Mutations in a minibinder against a bacterial putative restriction endonuclease domain

Target sequence: MAVEVAATRRRFTRAEYYRMAEAGILGEDDRVELIRGEIVEMSPIGRRHRAFVGNLNQLLVVRLAGRAIVWVQNPVALTDDTEPQPDLAVLRRRPVPYKEREAWAEDVLLLIEVADSSLAYDRSTKLRLYAEAGIPEYWVVDCVAETVEVHRDPGPEGYRDVSRVAGTATLALQAFPDVELTTAEIFA

Starting binder, 65 residues: RKITFEELREIIEFMDELVELPDKSDEEIKEIFYEYLEKLGDFPPEVIDLFMEFLEEDIKEARKR

The predicted pose of the binder on its target:
């Protein structure tokens, strides 16, 4: 990080963020997220990233069989100043559909970040954000190593249960233990 | 008129700098920023109003310090 001037960056609320979007200041092509009040540009998407997101999407949609919603590269609100756009989330079904309300942290059963150039960020800043928001299960999918880090049991200092799977290992969703995936299937 | 992410960052940085100017009144800061926005391009009035609102909030916060 370069040495910064003493002045503090302005922070935005979600309300201000959406006002900028409504005014045309921010558009969907801008590939940004709101992180602790800062508007942050997301990393470019590569071929491996697209493929693994696609694999996960198909596997989850089929195996969840309508018991939950697979939320693909769409925003999830965490607080008044934080709204990331994760690669995938598994949302619980609600009586009021998501076309009529925002998706919030308490709606999320599983959140997945597929990491190529963003691995360090996904293991640090994002991990803390998700744990603080109470996201019950968080996967960091490493595109290069072809591994999945599984984080569970969120607390104030991060996740208390961390495991790592690779090769032909099987993993299951905490919320739906009958829903199993293999690392071979994720990384095909 | 679409703002690039880089332009947005520059606008926000300029707001932060203006608010810290020790020898300018609130009115002078607002005038400088308004002229800056007009120089950048033909923004719709609602965009200018929004940026001016953000500036006014930043001035208010600076006066608390």
């Amino acid at each position: 990080m370069a040495v910064e001037v003493a002045a503090t960056r302005r922070r935005f609320t979600r309300a201000e963020y959406y006002r900028m979007a409504e005014a045309g200041i921010l558009g969907e092509d801008d590939r940004v997220e709101l992180i602790r009040g800062e508007i942050v540009e997301m990393s470019p998407i590569g071929r491996r990233h697209r493929a693994f997101v696609g694999n996960l999407n198909q596997l989850l949609v089929v195996r969840l069989a309508g018991r939950a919603i697979v939320w693909v590269q769409n925003p999830v609100a965490l607080t008044d100043d934080t709204e990331p756009q994760p690669d995938l989330a598994v949302l619980r079904r609600r009586p009021v559909p998501y076309k009529e309300r925002e998706a919030w942290a308490e709606d999320v059963l599983l959140l997945i970040e597929v990491a190529d150039s963003s691995l360090a960020y996904d293991r640090s800043t994002k991990l803390r954000l998700y744990a603080e928001a109470g996201i019950p299960e968080y996967w960091v999918v490493d595109c290069v190593a072809e591994t999945v880090e599984v984080h569970r049991d969120p607390g104030p200092e991060g996740y208390r249960d961390v495991s790592r799977v690779a090769g032909t290992a099987t993993l299951a969703l905490q919320a739906f233990p009958d829903v199993e995936l293999t690392t071979a299937e994720i990384f095909a | 008129r679409k703002i690039t992410f880089e332009e947005l960052r520059e606008i926000i940085e300029f707001m932060d700098e203006l608010v810290e100017l020790p020898d300018k009144s609130d009115e002078e800061i607002k005038e400088i920023f308004y002229e800056y926005l007009e120089k950048l391009g033909d923004f719709p009035p609602e965009v200018i109003d929004l940026f001016m609102e953000f500036l006014e909030e930043d001035i208010k916060e600076a006066r608390k310090r």

The site combined a helical face of the target (E16, R19, M20, A23), strand residues (V32, I39 to E41) and loops (T8 to R10, F12, G24 to L26, D30). The binder met it mainly through helices 1 and 3. All structures and binding outcomes here were model outputs, not measurements. Each design was made from and compared with the template, the best binder up to that point, and all mutations were in the binder.

(1) F5V shortened a helix 1 residue that lay against target V32, I39 and E41. This variant was predicted to bind about as well as the template, the starting design, which was kept. V5 reached only target E41, while binder R9 gained a hydrogen bond to the backbone of target I39, perhaps offsetting the lost packing.

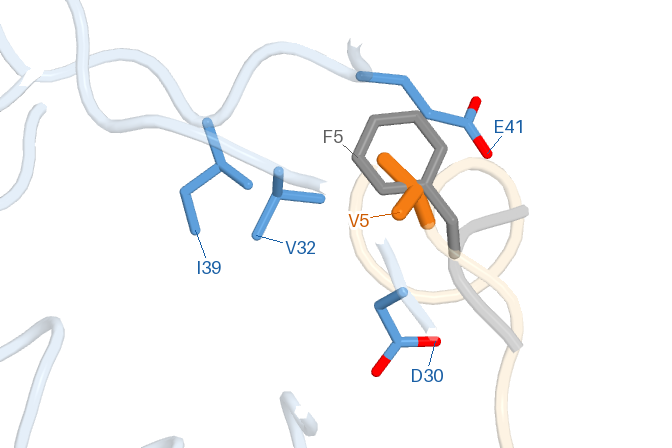
F5V beside target D30, V32, I39 and E41, with the old side chain gray, the new one orange and target residues blue. In every panel, a dashed line is a polar contact in that particular model; the text follows the consensus of the predictions, so the two can differ.

(2) F5Y was combined with V47K and F54R in helix 3. F5 had contacted the target strands, V47 target A23 and I25, and F54 target R10, F12, E16 and M20. The resulting binder was predicted to grip far less firmly than the template and was dropped. It could not be placed reliably on the target. Introducing charges against largely nonpolar surfaces was a plausible cause, although no mutation was isolated.

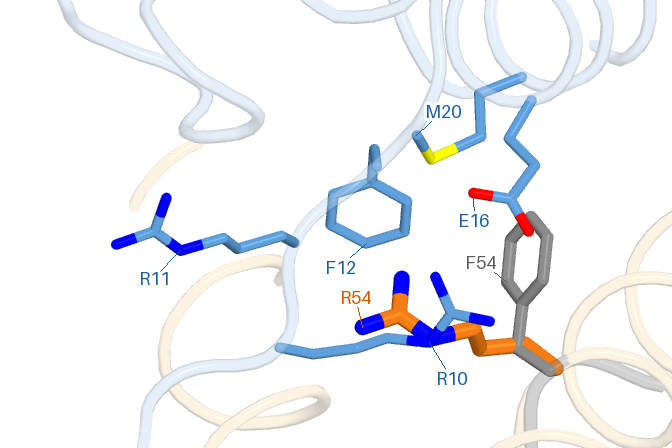
F54R, laid onto the template's pose, with target R10, R11, F12, E16 and M20.

(3) L50V, F51N and E57R all altered helix 3. L50 had rested on target R19 and M20, and F51 on target I25, while E57 formed a salt bridge with target R10 close to the like-charged target E16. The prediction was poorer binding, and the template stood. V50 traded target M20 for I25, which N51 only grazed. R57 paired with target E16 and hydrogen-bonded to the target R11 backbone, but approached the positive R10. Binder L8, I12 and E46 gained packing, whereas binder D16 lost its hydrogen bond to the target R10 backbone. Reduced cover of I25 and charge repulsion may both have contributed.

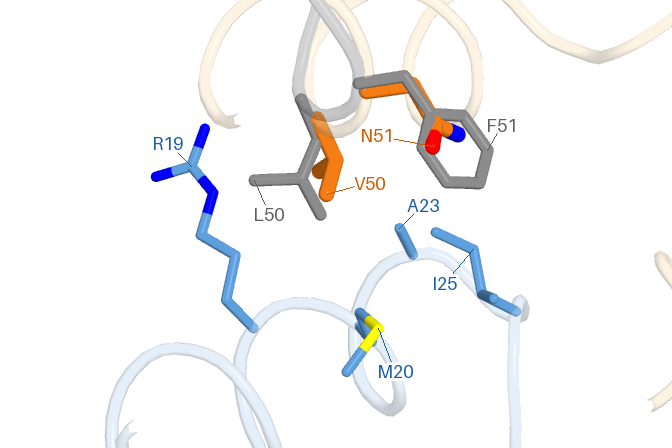
L50V and F51N near target R19, M20, A23 and I25.

(4) L8I, L50V and F54L replaced residues touching, respectively, target I25, target R19 and M20, and the target patch of R10, F12, E16 and M20. Computed affinity stayed roughly level with the template, which was retained. I8 kept its contact, and V50 added target I25. L54 no longer reached target R10, and the E57 salt bridge disappeared, but binder I12 now packed against R10. Gains and losses may have cancelled.

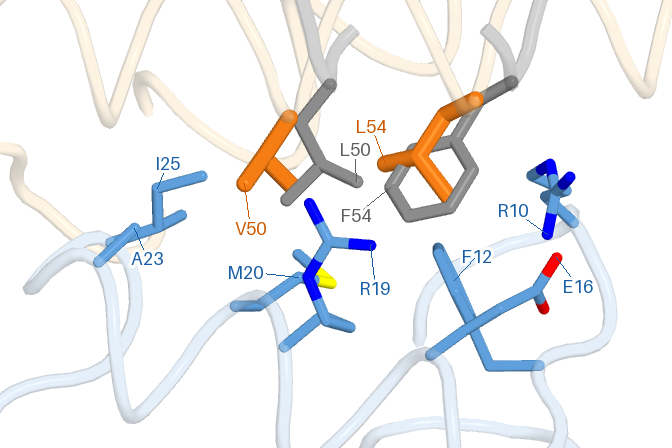
F54L and L50V among target R10, F12, E16, R19, M20, A23 and I25.

(5) F54I alone changed the aromatic residue seated among target R10, F12, E16 and M20. Against the template, the variant was predicted to bind far more weakly, and it was discarded. No dependable binding mode emerged. Isoleucine is shorter than phenylalanine and branches near the backbone, so it probably could not fill this patch despite being hydrophobic.

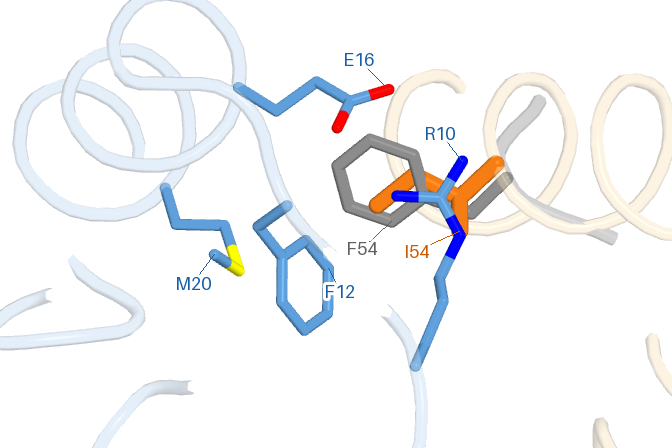
F54I with target R10, F12, E16 and M20.

(6) I3T, F54Y and E57R were made together. I3, in the N-terminal loop, had touched target I25, while F54 covered the patch around target F12 and E57 paired with target R10. Binding was called weaker than the template's in the model, so none was kept. The variant's position on the target was uncertain. New hydroxyls at nonpolar contacts or the reversed charge could have been responsible.

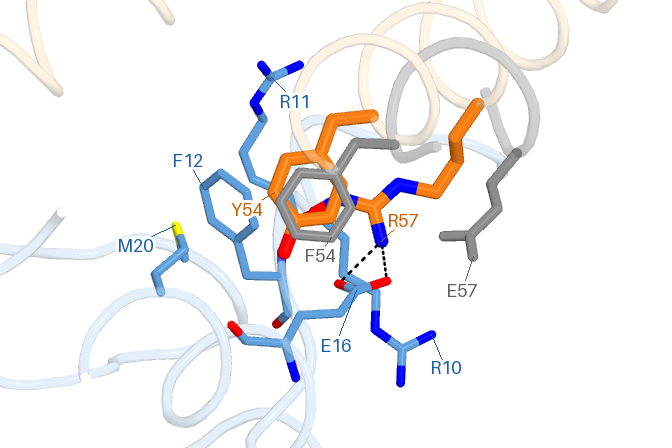
F54Y and E57R with target R10, R11, F12, E16 and M20.

(7) E53W replaced a helix 3 glutamate that formed a salt bridge with target R19. As a variant of the template, it was predicted to be a similarly effective binder and was not adopted. W53 packed against R19, and binder E57 lost both its bridge to target R10 and its proximity to target E16. An indole can lie along an arginine side chain, which may have substituted for the charge pairing.

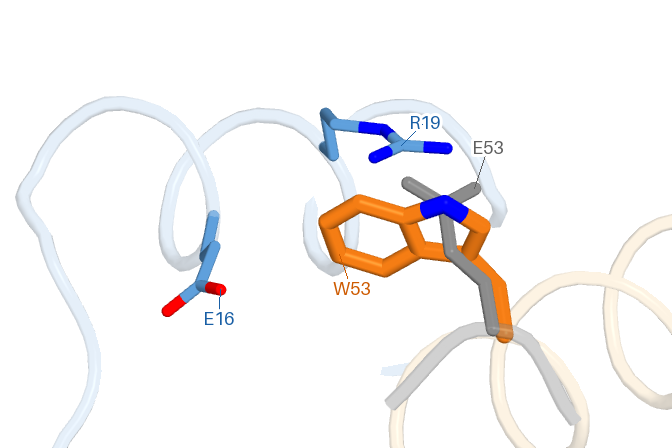
E53W beside target E16 and R19.

(8) K2Y changed an N-terminal loop residue that only brushed target D30. It yielded a binder expected to grip about as firmly as the template, which remained in place. Y2 lay against target G24, a peripheral contact that apparently added little.

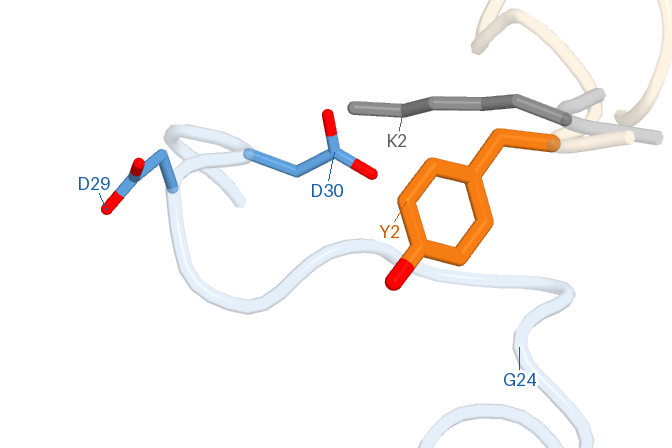
K2Y near target G24, D29 and D30.

(9) L21M altered a binder loop residue with no persistent target contact. Predicted binding was essentially unaffected, and the template was unchanged. M21 also stayed clear of the target, as suited a position outside the interface.

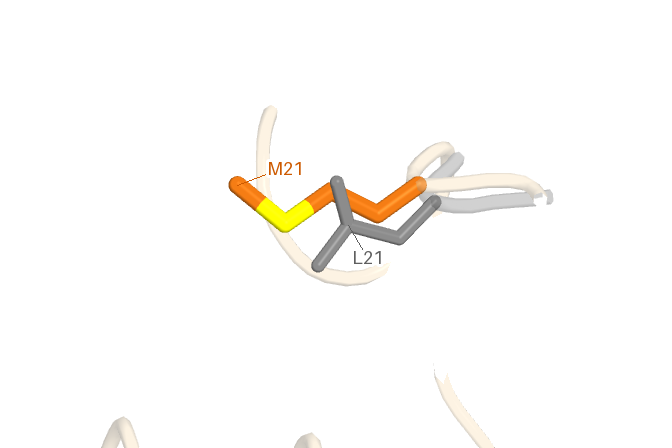
L21M, with no target residue close enough to be drawn.

(10) R9M replaced a helix 1 arginine that had no lasting target contact in the template. Computed affinity rose above the template's, and this design became the new template. M9 made only glancing contact with target I39, too little to explain the gain. Removing a positive charge from a helix that faced target R9 and R10 may have helped.

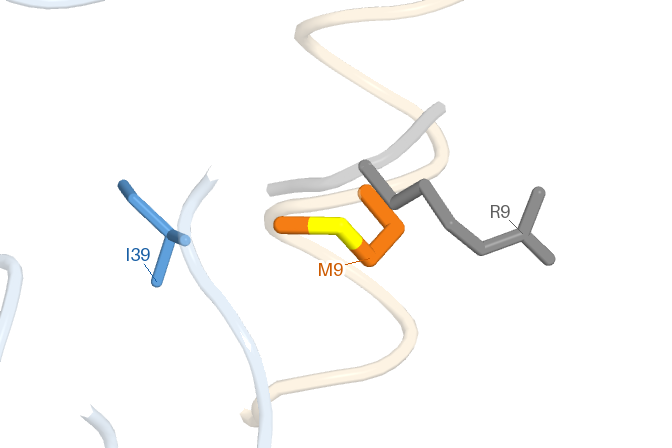
R9M beside target I39.

(11) E57R, now on its own, reversed the charge of the residue that paired with target R10 near target E16. The variant was predicted to bind more weakly than the template and was set aside. R57 formed a salt bridge with E16 but sat close to both target R10 and R19. Since designs 4 and 7 had lost the original bridge without evident cost, repulsion was the likelier cause, consistent also with designs 3 and 6.

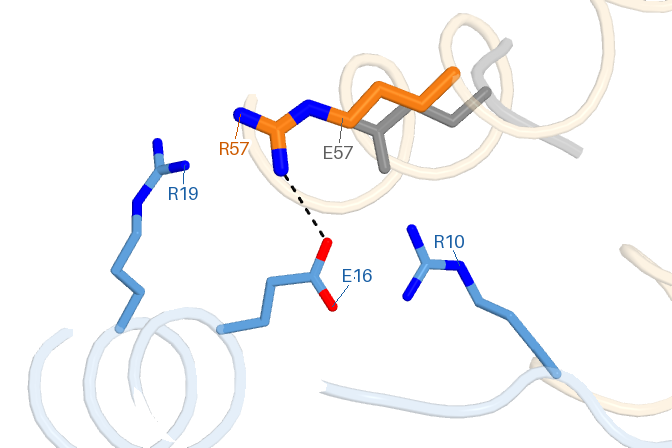
E57R among target R10, E16 and R19.

(12) I12L exchanged a helix 1 residue packed against target F12 for its isomer. The model indicated weakened binding relative to the template, so I12 stayed. L12 still touched F12, and the contacts did not explain the loss. The different branching may have fitted the ring less closely.

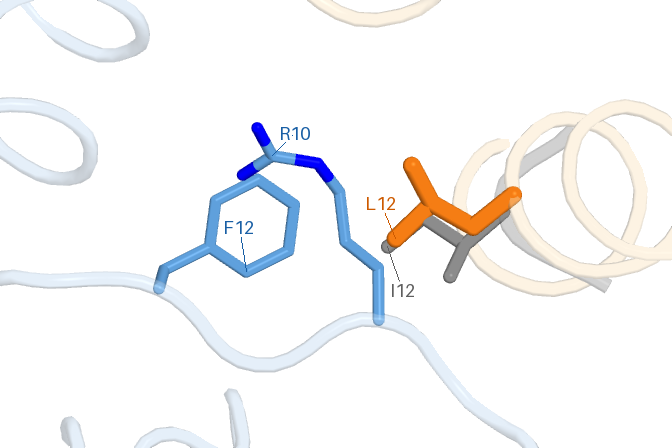
I12L with target R10 and F12.

(13) V47M lengthened a helix 3 residue that rested on target A23 and I25. This variant was predicted to be a stronger binder than the template and replaced it. M47 contacted target G24 and I25, and binder L8 gained packing against target M20. The flexible methionine probably settled into room left by the glycine, which has no side chain, while remaining nonpolar beside I25.

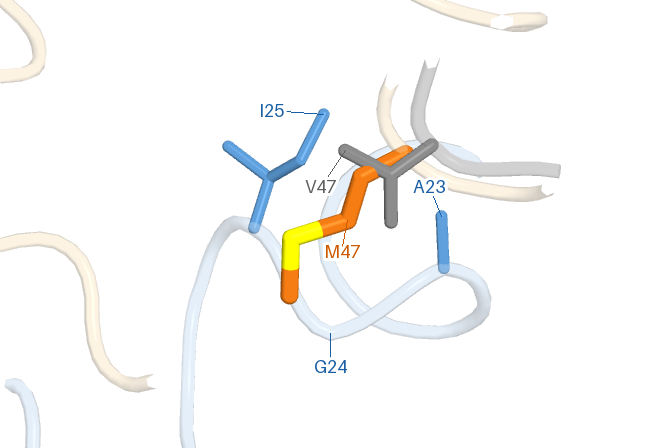
V47M beside target A23, G24 and I25.

(14) D16T changed a helix 1 residue that lay against target R9 and R10 and hydrogen-bonded to the R10 backbone. The resulting binder was predicted to hold about as firmly as the template and was not taken forward. T16 lost the packing on R10 but kept the R9 contact and the hydrogen bond, suggesting that a small polar group sufficed without a negative charge.

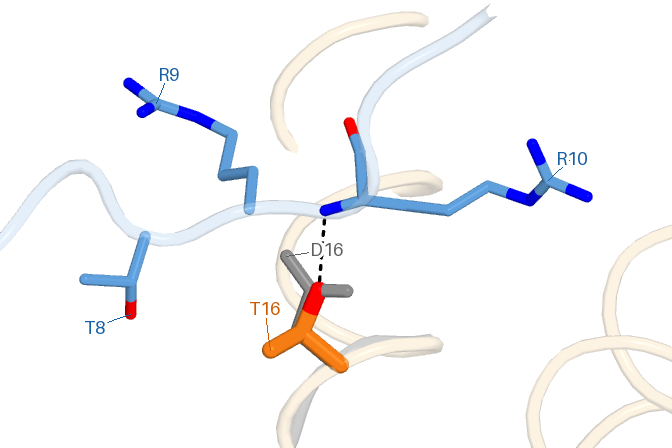
D16T with target T8, R9 and R10.

(15) E46S shortened a helix 3 residue that leaned on target A23 in the template. The computed result was little change in binding, and E46 was retained. S46 scarcely reached A23, so this edge contact probably contributed little.

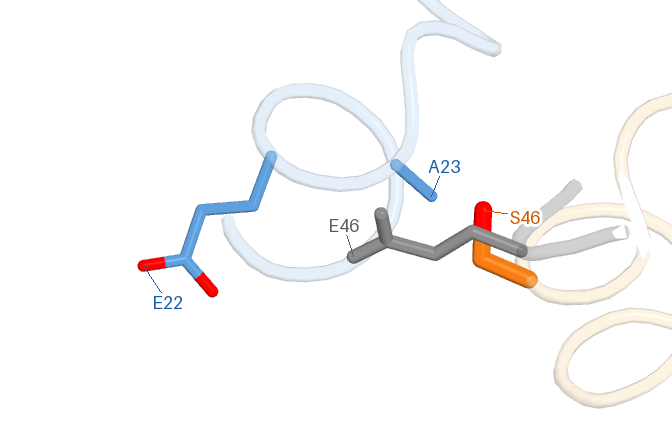
E46S near target E22 and A23.

(16) F54L, this time alone, removed the ring that contacted target R10, F12, E16 and M20. Predicted affinity sank far below that of the template, which was kept. L54 retained all but R10, and binder E57 lost its salt bridge to that arginine. Design 4 had tolerated similar losses, but it carried L8I and L50V on an earlier template and gained packing between binder I12 and target R10. Leucine therefore probably underfilled the patch unless neighboring residues compensated.

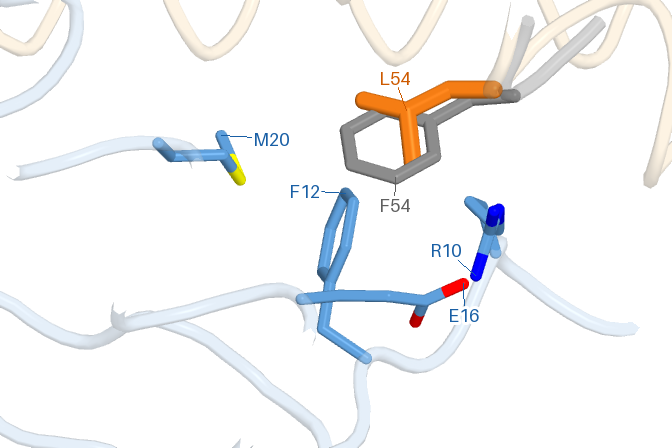
F54L with target R10, F12, E16 and M20.

(17) L8H, L50A and F54K changed the hydrophobic middle of the interface. L8 had touched target M20 and I25, L50 target R19, M20 and I25, and F54 the patch around target F12. Compared with the template, the variant was modelled as binding far more weakly and was dropped. It had no reliable placement on the target. Polar, shortened and charged side chains probably disrupted the packing around target M20, though their separate effects were unknown.

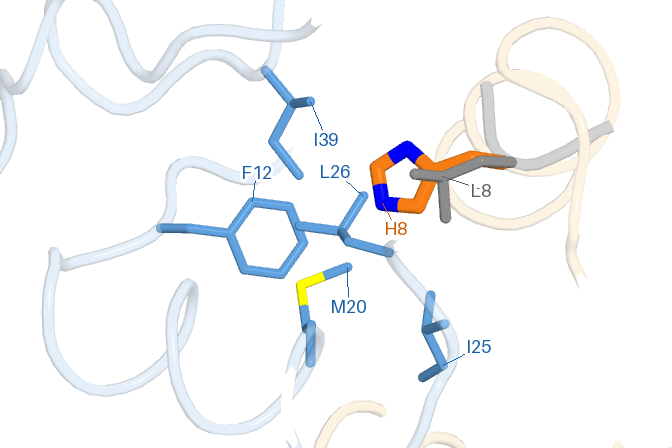
L8H, laid onto the template's pose, with target F12, M20, I25, L26 and I39.

(18) F5Y was combined with E13D in helix 1 and K30A in helix 2. F5 had lain across target V32, I39, V40 and E41, whereas neither E13 nor K30 had a stable target contact. The model indicated improved binding relative to the template, and all three mutations were kept. Y5 preserved the packing and added a hydrogen bond to the target I39 backbone. D13 formed a salt bridge with target R9, binder M9 packed against that same arginine, and A30 remained off the interface. Either new polar interaction could have helped, but no mutation could be credited alone. The result also suggested that V47K or F54R, rather than F5Y, had weakened design 2.

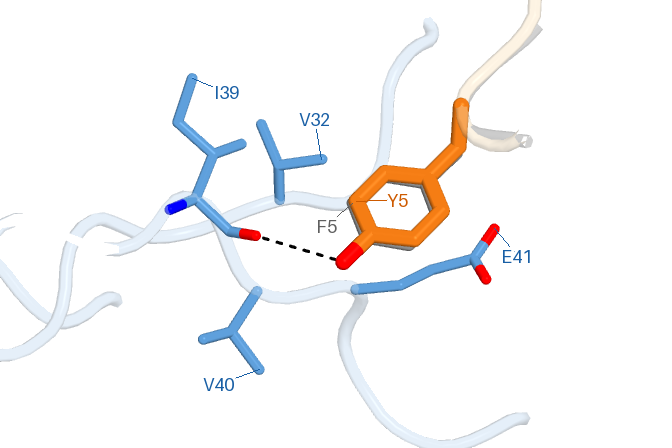
F5Y against target V32, I39, V40 and E41.

Design 18 was the best overall, carrying F5Y, R9M, E13D, K30A and V47M. It was predicted to bind far better than the starting design, with a confidently modelled interface.

Final binder: RKITYEELMEIIDFMDELVELPDKSDEEIAEIFYEYLEKLGDFPPEMIDLFMEFLEEDIKEARKR

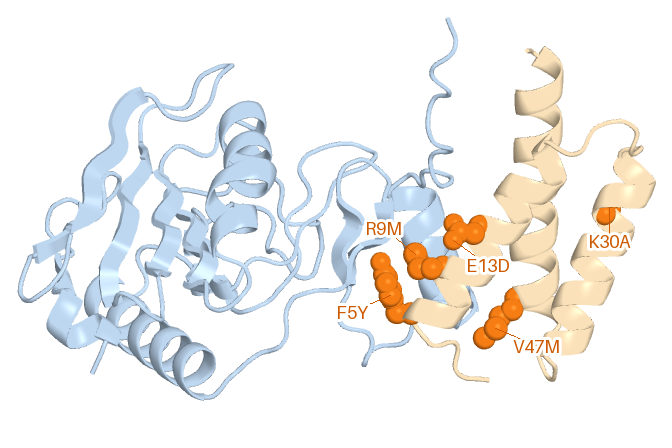
The final complex, with the target pale blue, the binder pale orange and side chains differing from the start as orange spheres.

Overall, the predictions favored a hydrophobic center over target F12, M20 and I25. Binder position 54 was best served by phenylalanine, and isoleucine was preferred to leucine at 12. Methionine at 47 suited target G24 and I25, with nonpolar I3, L8, L50 and F51 completing the cover of I25. Tyrosine at 5, tested only in combination, offered the target strands both a ring and a hydrogen bond.

Around this center, the predictions favored neutral or acidic binder residues near the target's arginines: methionine at 9, aspartate or threonine at 16 and glutamate at 57, with aspartate at 13 also present in the best design. Binder positions 2, 21, 46 and 53 tolerated the mutations tried. The changes to avoid, by prediction, were arginine at 57, a smaller aliphatic residue at 54 without compensating packing, and probably polar or charged side chains in the hydrophobic center.